Side-chain swaps in an antibody Fv against phage tail assembly chaperone G

Target, phage tail assembly chaperone G from Lactobacillaceae: MTKRIELKLKDKNGKTKTYVQTTITARKRLEFLDFDTAARKATYNMKQFYEEEVRLVANLFANKGVTEDMIWDGMNALTMDDELQVIINAVTGADSPNWNPVDPSVLETLETVSTD

Starting Fv, with heavy (HC) and light (LC) chains each numbered sequentially: VH: QVQLQESGPGLVKPSETLSLTCTVSGGSVLSNKYLWGWIRQPPGKGLEWIGSISFVGNTDYNPSLKSRVTISVDTSKNQFSLKMNSMTAADTAVYYCARLRLEFRLSDDDPGHNFFDYWGQGTLVTVSS VL: QSALTQPPSVSGAPGQRVAISCTGSSAYIGDDNYVHWYQQLPRTAPKLLIYGTSKRASGVPDRFSGSQSGTSASLVITGLQPEDEADYFCQSSNLDTFVFVFGTGTKVTVL

Predicted starting complex, target first:
């Protein structure tokens, strides 16, 4: 069963186009997990937070021709948080019924082995 | 309106493991705008932060408790949980779950901060033989 | 030993002004930290009162105010009311270590 991640954007003519991604590399997932870490540390102001969020989502659909400007211009600001969160949950795997985050101590162990 | 409710045993024997669950209603644990936390309060004493977890499972723990605490999230049940090993009488307390709101800086010169905007009612855990 | 210290108690008559201090090291109260305040009525859970040093949570009367200077924060209650009798806790975090700490707590007594 292929998981579909959809991004709906209005073009300059007001027509809604749907962009579909079915292939998520492990590196893309890691970038979104790193974003979660940065946001927890209060790293961003509000503008920087949305800029990074949009950058990551646009890059997720870059092979479909999606740019950051297409998101800025094609999403309704009043619903953008909810729409982007659906995509983020899917790319990170957080919306999976069997999702069970790795203990930070296990991640430290894996990172140590990797660098040794 | 978001509501949090603790559940679990009220009595734990010394050296045993405490296991508590917080059920979230009126909102979702699947949000990059919040963290989910546990705080405790010994009878007649102050508040001690235990730890927190993000929607993707990234955790931070009070350094004094880190060696015996595990926090986890179950997105299918909209719940998060606390396990605390090796309980002693000093661990007798009311245990609260709470939501941490991520408040982003308004400008480059404004520091960010996190605060607990909604709390569960608390559950008393007594450690006794 | 808490990283944030508050007086154990303060008191005032109805209508008076009371102030609660919260002091700590620059790791917890300084230019890079905000202080938050919680009210705990008897036998109830804490409730957010002030966040971001000076912003009132929804439904909090304007007689509650907060400020911060140096390594100290202050919660002020003007026009003290009997229902203000509660425990009050400050809270901050170290943004480098991501450790959250609560103050020692202050009991407000209305005379």
């Amino acid at each position: 069963m292929t998981k579909r991640i959809e991004l709906k954007l209005k073009d300059k003519n007001g027509k809604t186009k749907t962009y579909v991604q079915t292939t998520i590399t492990a590196r893309k997932r890691l970038e979104f997990l790193d974003f979660d870490t940065a946001a927890r540390k209060a790293t961003y102001n509000m503008k920087q937070f949305y800029e990074e969020e949009v950058r990551l989502v646009a890059n997720l659909f870059a092979n479909k021709g999606v740019t950051e400007d297409m998101i800025w211009d094609g999403m309704n600001a009043l619903t953008m948080d909810d729409e982007l969160q659906v995509i983020i949950n899917a790319v990170t795997g957080a919306d999976s019924p069997n999702w069970n985050p790795v203990d930070p101590s296990v991640l430290e162990t894996l990172e140590t082995v990797s660098t040794d | 309106q978001v509501q949090l409710q603790e559940s679990g045993p009220g009595l734990v024997k010394p050296s045993e493991t405490l296991s508590l669950t917080c059920t979230v209603s009126g909102g979702s644990v699947l949000s990059n705008k919040y963290l989910w936390g546990w705080i405790r309060q010994p009878p007649g004493k102050g508040l001690e932060w235990i730890g927190s977890i993000s929607f993707v499972g990234n955790t931070d723990y009070n350094p004094s408790l880190k060696s015996r605490v595990t926090i986890s999230v179950d997105t299918s049940k909209n719940q998060f949980s606390l396990k605390m090993n090796s309980m002693t009488a000093a661990d007798t307390a009311v245990y609260y779950c709470a939501r941490l709101r991520l408040e982003f800086r308004l400008s480059d010169d404004d520091p960010g901060h996190n605060f607990f905007d909604y709390w569960g009612q608390g559950t008393l855990v007594t450690v006794s033989s | 030993q808490s990283a944030l210290t508050q007086p154990p108690s303060v008191s005032g008559a109805p209508g008076q002004r009371v102030a609660i201090s919260c002091t700590g090291s620059s790791a917890y109260i300084g230019d890079d930290n905000y202080v938050h305040w919680y009210q705990q009525l008897p036998r109830t859970a804490p409730k957010l009162l002030i966040y971001g040093t000076s912003k009132r949570a929804s439904g909090v009367p304007d007689r509650f105010s907060g400020s911060q200077s140096g390594t100290s924060a202050s919660l002020v209650i003007t026009g003290l009311q009997p229902e203000d009798e509660a425990d009050y806790f400050c809270q901050s975090s170290n943004l480098d270590t991501f450790v959250f700490v609560f103050g020692t707590g202050t009991k407000v007594t209305v005379l």

All structures and binding outcomes here are predictions drawn from modeled interfaces, and none was measured.

Step 1. HC N32H + HC R105V was predicted to weaken binding greatly relative to the starting Fv, which remained the template, the best design so far. HC N32, in CDR-H1, had hydrogen-bonded to target E53 and, through its backbone, to target Q85. HC R105, in CDR-H3, had bonded to target Q48 and to the backbone of target T43 and M46. Histidine is bulkier than asparagine, and valine lacks arginine's reach and polar tip. The variant could not be docked reliably, so neither swap could be singled out.

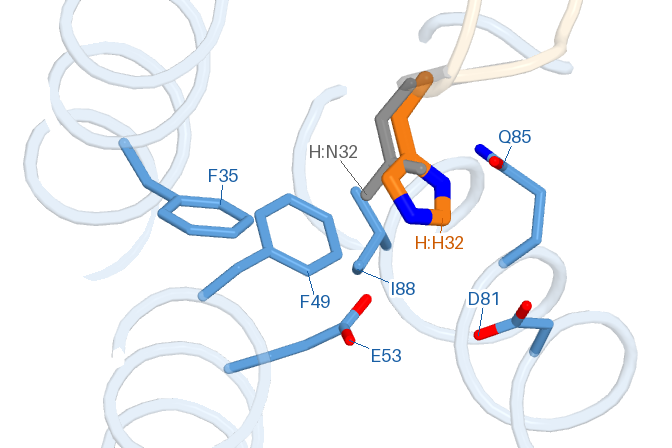
HC N32H is shown with the old side chain in gray, the new one in orange, and target residues including F49, E53 and Q85 in blue. Each close-up shows one of several predicted models, with close polar atoms joined by dashes; a bond that most other predictions lack is treated as absent in the text.

Step 2. With HC N32P + HC S107T, predicted affinity fell sharply, and again no trustworthy complex emerged. Proline has no amide side chain to offer target E53, and its ring constrains the backbone. HC S107, in CDR-H3, had made no lasting target contact, which made the proline the likelier, though unproven, cause.

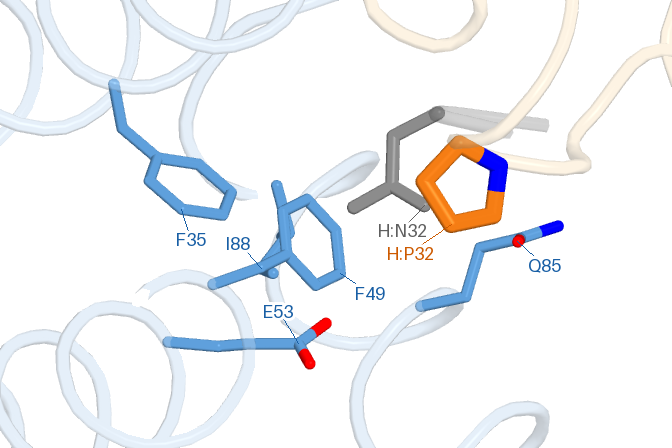
HC N32P is shown near target F49, E53 and Q85.

Step 3. HC N58Q + HC D109S ranked higher and became the template. In CDR-H2, HC N58 had hydrogen-bonded to target D36 and rested against target R40, whereas the longer glutamine bonded to R40. HC S54 and HC V56 lost their contacts with D36, while HC F55 settled against it and HC F104 met target N45. Neither residue at HC 109, in CDR-H3, engaged the target. The glutamine's reach may have helped, but so may the removal of a loop charge.

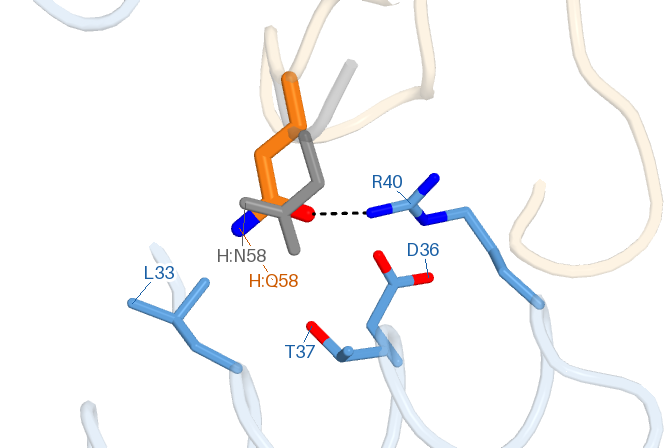
HC N58Q is shown with target L33, D36, T37 and R40.

Step 4. HC R101K + LC F100Y was expected to enhance affinity, and both swaps entered the template. The first kept a positive charge in CDR-H3, out of contact with the target before and after. The second added a hydroxyl in CDR-L3, where the tyrosine just grazed target R40. HC S54 and HC V56 regained target D36, HC F55 left it, and HC Q58 gained a hydrogen bond to target T37. The benefit may have been indirect and could not be assigned to either swap.

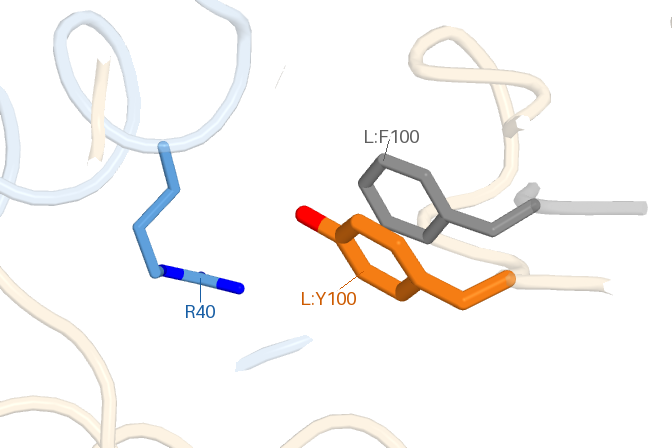
LC F100Y is shown beside target R40.

Step 5. A large loss of affinity was predicted for HC S31L + HC D60K, and the pair was dropped. HC D60, in CDR-H2, had formed a salt bridge with target R40; lysine brought a like charge and only brushed the arginine. In CDR-H1, the leucine lay more fully against target Q85 than the serine had, but HC R105 lost contacts with target T43 and Y44. The charge reversal was the most plausible cause.

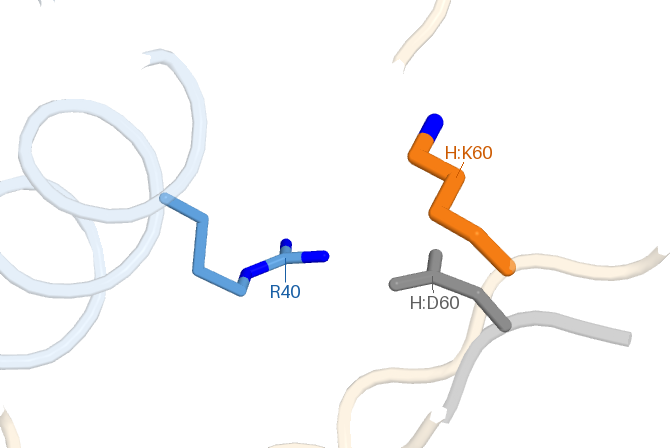
HC D60K is shown beside target R40.

Step 6. HC L30I + HC F55L ranked far below the template. HC L30, in CDR-H1, had nestled against target N89, A94 and D95; isoleucine, which branches nearer the backbone, met Q85 and N89 instead. The ring of HC F55, in CDR-H2, had covered target I88 and A94, which the smaller leucine only skimmed. Both swaps kept hydrophobic character yet loosened the hold on A94, suggesting that shape mattered here.

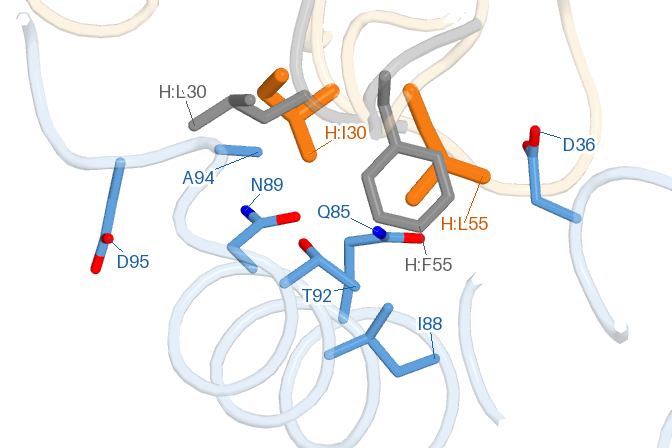
HC F55L and HC L30I are shown with target I88, N89, A94 and D95.

Step 7. HC N32I + HC R105L was expected to reduce affinity and was not kept. The isoleucine preserved the backbone bond to target Q85 and lay against target F35, D36 and F49, but could not bond to E53. The leucine made only a backbone bond to target M46, giving up the arginine's contacts with T43, Y44, N45 and Q48. The new nonpolar contact apparently failed to repay the lost polar interactions.

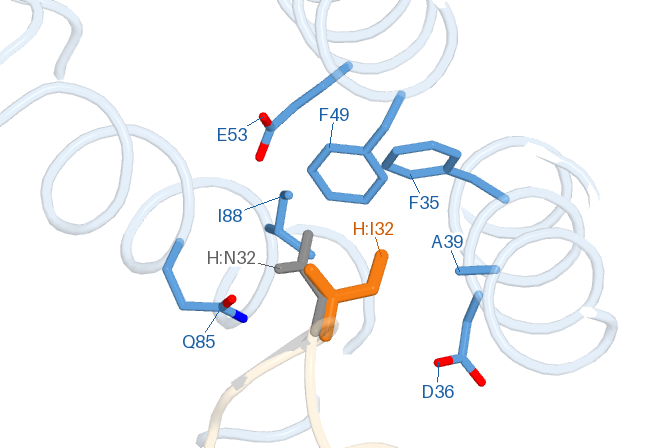
HC N32I is shown among target F35, D36, F49, E53 and Q85.

Step 8. LC S93A left predicted affinity essentially unchanged, so the template stood. Neither side chain at this CDR-L3 position held a target contact, and the hydroxyl seemed dispensable.

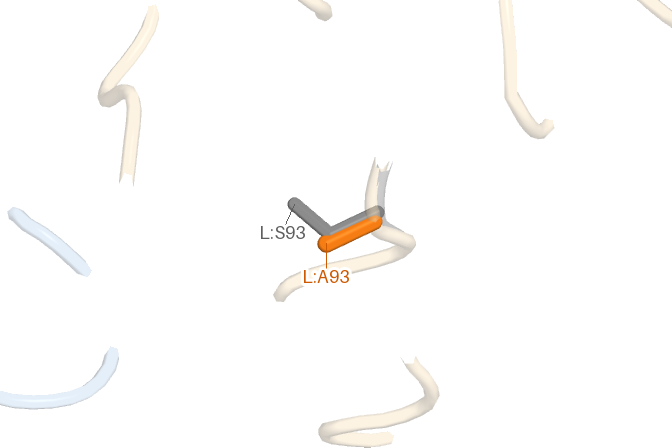
LC S93A is shown with no target residue close enough to draw.

Step 9. HC L30I + LC L95F was predicted to weaken binding substantially and was discarded. The isoleucine kept target N89 but again lost A94 and D95. In CDR-L3, phenylalanine extended the leucine's contact with target K41 to include A42, while HC Q58 traded its bond to target R40 for bonds to L33 and D36. Two large declines now shared HC L30I, which implicated that swap without isolating it.

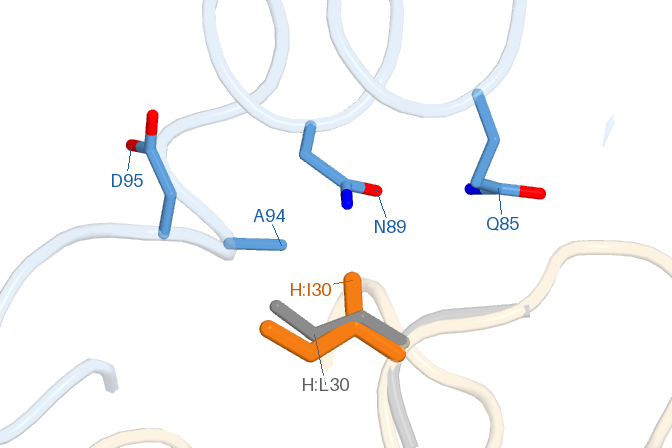
HC L30I is shown with target Q85, N89, A94 and D95.

Step 10. Predicted affinity decreased steeply with HC T59F + HC G112W, leaving the template in place. HC 59, in CDR-H2, stayed clear of the target. In CDR-H3, tryptophan pressed against target A42, which glycine had scarcely reached. However, HC R105 lost contacts with target T43 and Y44, and HC Q58 lost its bond to R40. The added bulk, or the loss of glycine's flexibility, may have displaced these neighbors.

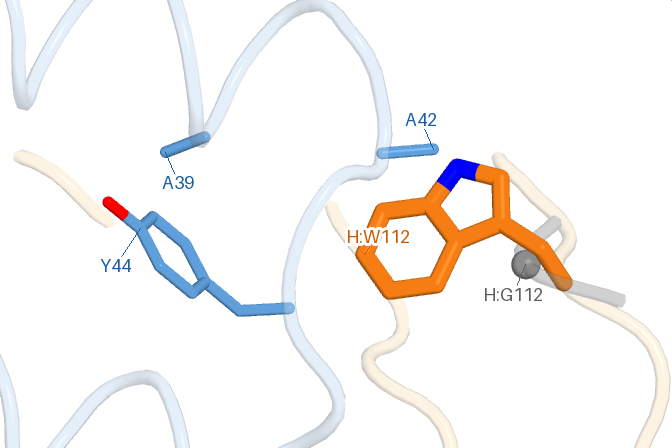
HC G112W is shown near target A39, A42 and Y44, with the old binder laid onto the new pose.

Step 11. HC N114Q was predicted to strengthen binding and joined the template. Like the asparagine, the longer glutamine hydrogen-bonded from CDR-H3 to the backbone of target R40. Meanwhile, HC S54 and HC V56 lost target D36, and HC Q58 lost T37. This swap alone earned the gain, but the contacts did not explain it; the extra methylene may have allowed a less strained bond.

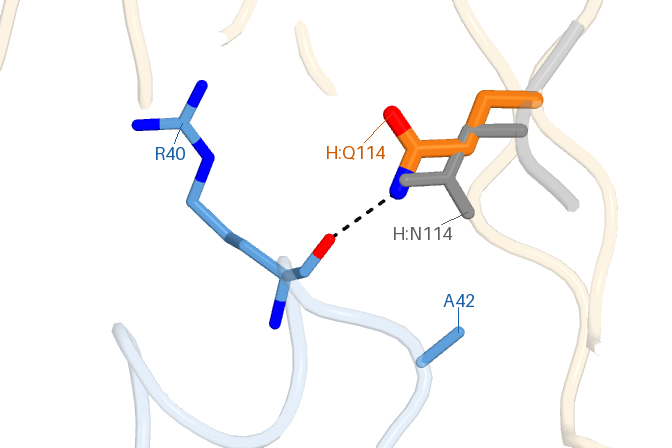
HC N114Q is shown with target R40 and A42.

Step 12. LC S93A + LC V99I ranked about level with the template and was not adopted. Neither CDR-L3 position engaged the target before or after. LC L95 lost its contact with target K41 at no evident cost.

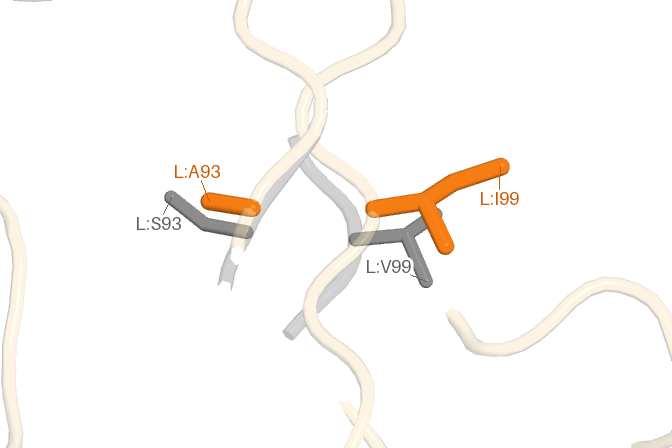
LC S93A and LC V99I are shown with no target residue within drawing range.

Step 13. HC L100I made no appreciable difference to predicted affinity, and leucine was retained. This CDR-H3 position had no stable target contact, which probably explained its tolerance of either isomer.

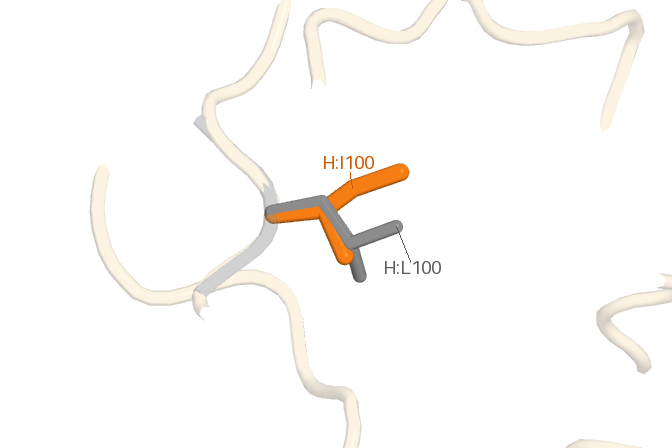
HC L100I is shown without any nearby target residue.

Step 14. With HC L106E, predicted binding held roughly steady and the template was kept. Neither leucine nor glutamate engaged the target from this CDR-H3 position, so even a new charge next to HC R105 was accommodated.

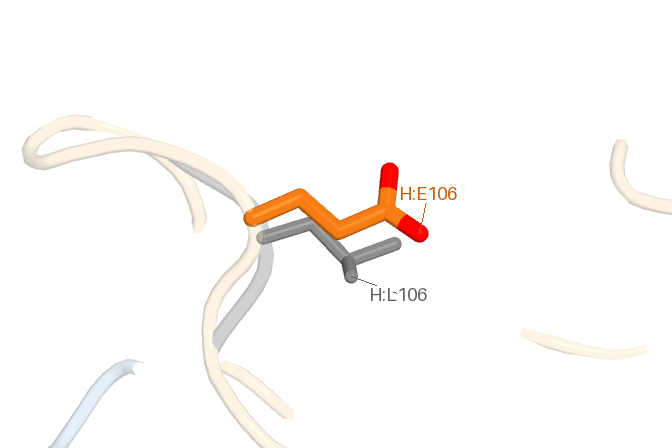
HC L106E is shown with no target residue near enough to include.

Step 15. HC L100I + LC T53S also ranked about the same and was not carried forward. The isoleucine again made no sustained target contact, and neither did threonine or the smaller serine in CDR-L2.

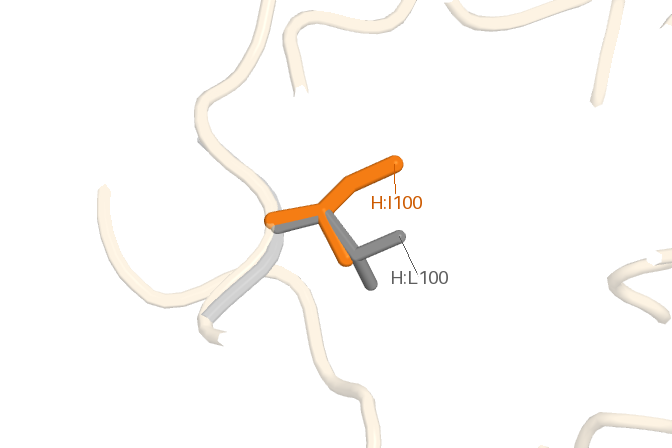
HC L100I is shown with no target residue in range.

The best design was the template from step 11, carrying HC N58Q + HC R101K + HC D109S + HC N114Q + LC F100Y. It ranked far above the starting Fv, and its interface was modeled with confidence.

Final sequence: VH: QVQLQESGPGLVKPSETLSLTCTVSGGSVLSNKYLWGWIRQPPGKGLEWIGSISFVGQTDYNPSLKSRVTISVDTSKNQFSLKMNSMTAADTAVYYCARLKLEFRLSDSDPGHQFFDYWGQGTLVTVSS VL: QSALTQPPSVSGAPGQRVAISCTGSSAYIGDDNYVHWYQQLPRTAPKLLIYGTSKRASGVPDRFSGSQSGTSASLVITGLQPEDEADYFCQSSNLDTFVYVFGTGTKVTVL

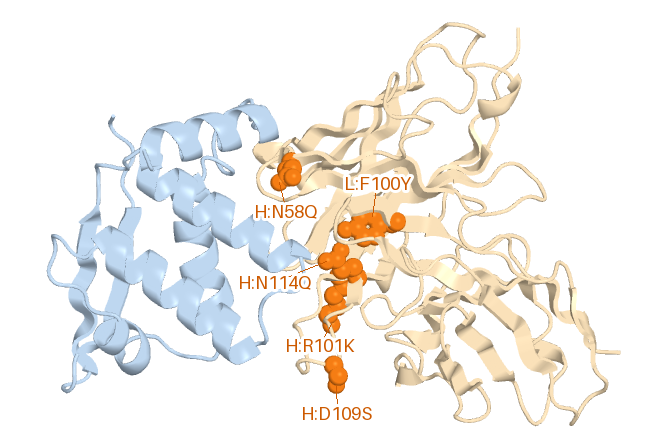
The whole final complex is shown with the target in pale blue, the binder in pale orange, and side chains that differ from the start as orange spheres.

The predictions favored a binder that surrounded target R40, with an acid at HC 60 for the salt bridge, glutamine at HC 114 for the backbone bond, and hydrophobic support from HC L35 and LC F98. They also favored closely fitted nonpolar side chains: leucine at HC 30 against target N89, A94 and D95, and an aromatic ring at HC 55 over I88 and A94. HC V56 against target L33 and T92, and HC F104 against M46 and F49, added to this packing but were never varied.

Among polar contacts, the models preferred a small amide at HC 32 for target E53 and Q85, and arginine at HC 105 along the target loop from A42 to Y44. The untested HC K33 paired with target D81. Ranking lower were designs that put a positive charge at HC 60, reshaped HC 30 or HC 55, replaced HC N32 or HC R105, or added bulk at HC 59 and HC 112, although each of these came from paired swaps. The predicted gains came from modest polar adjustments, each including a position near target R40, while swaps confined to positions away from the target changed little.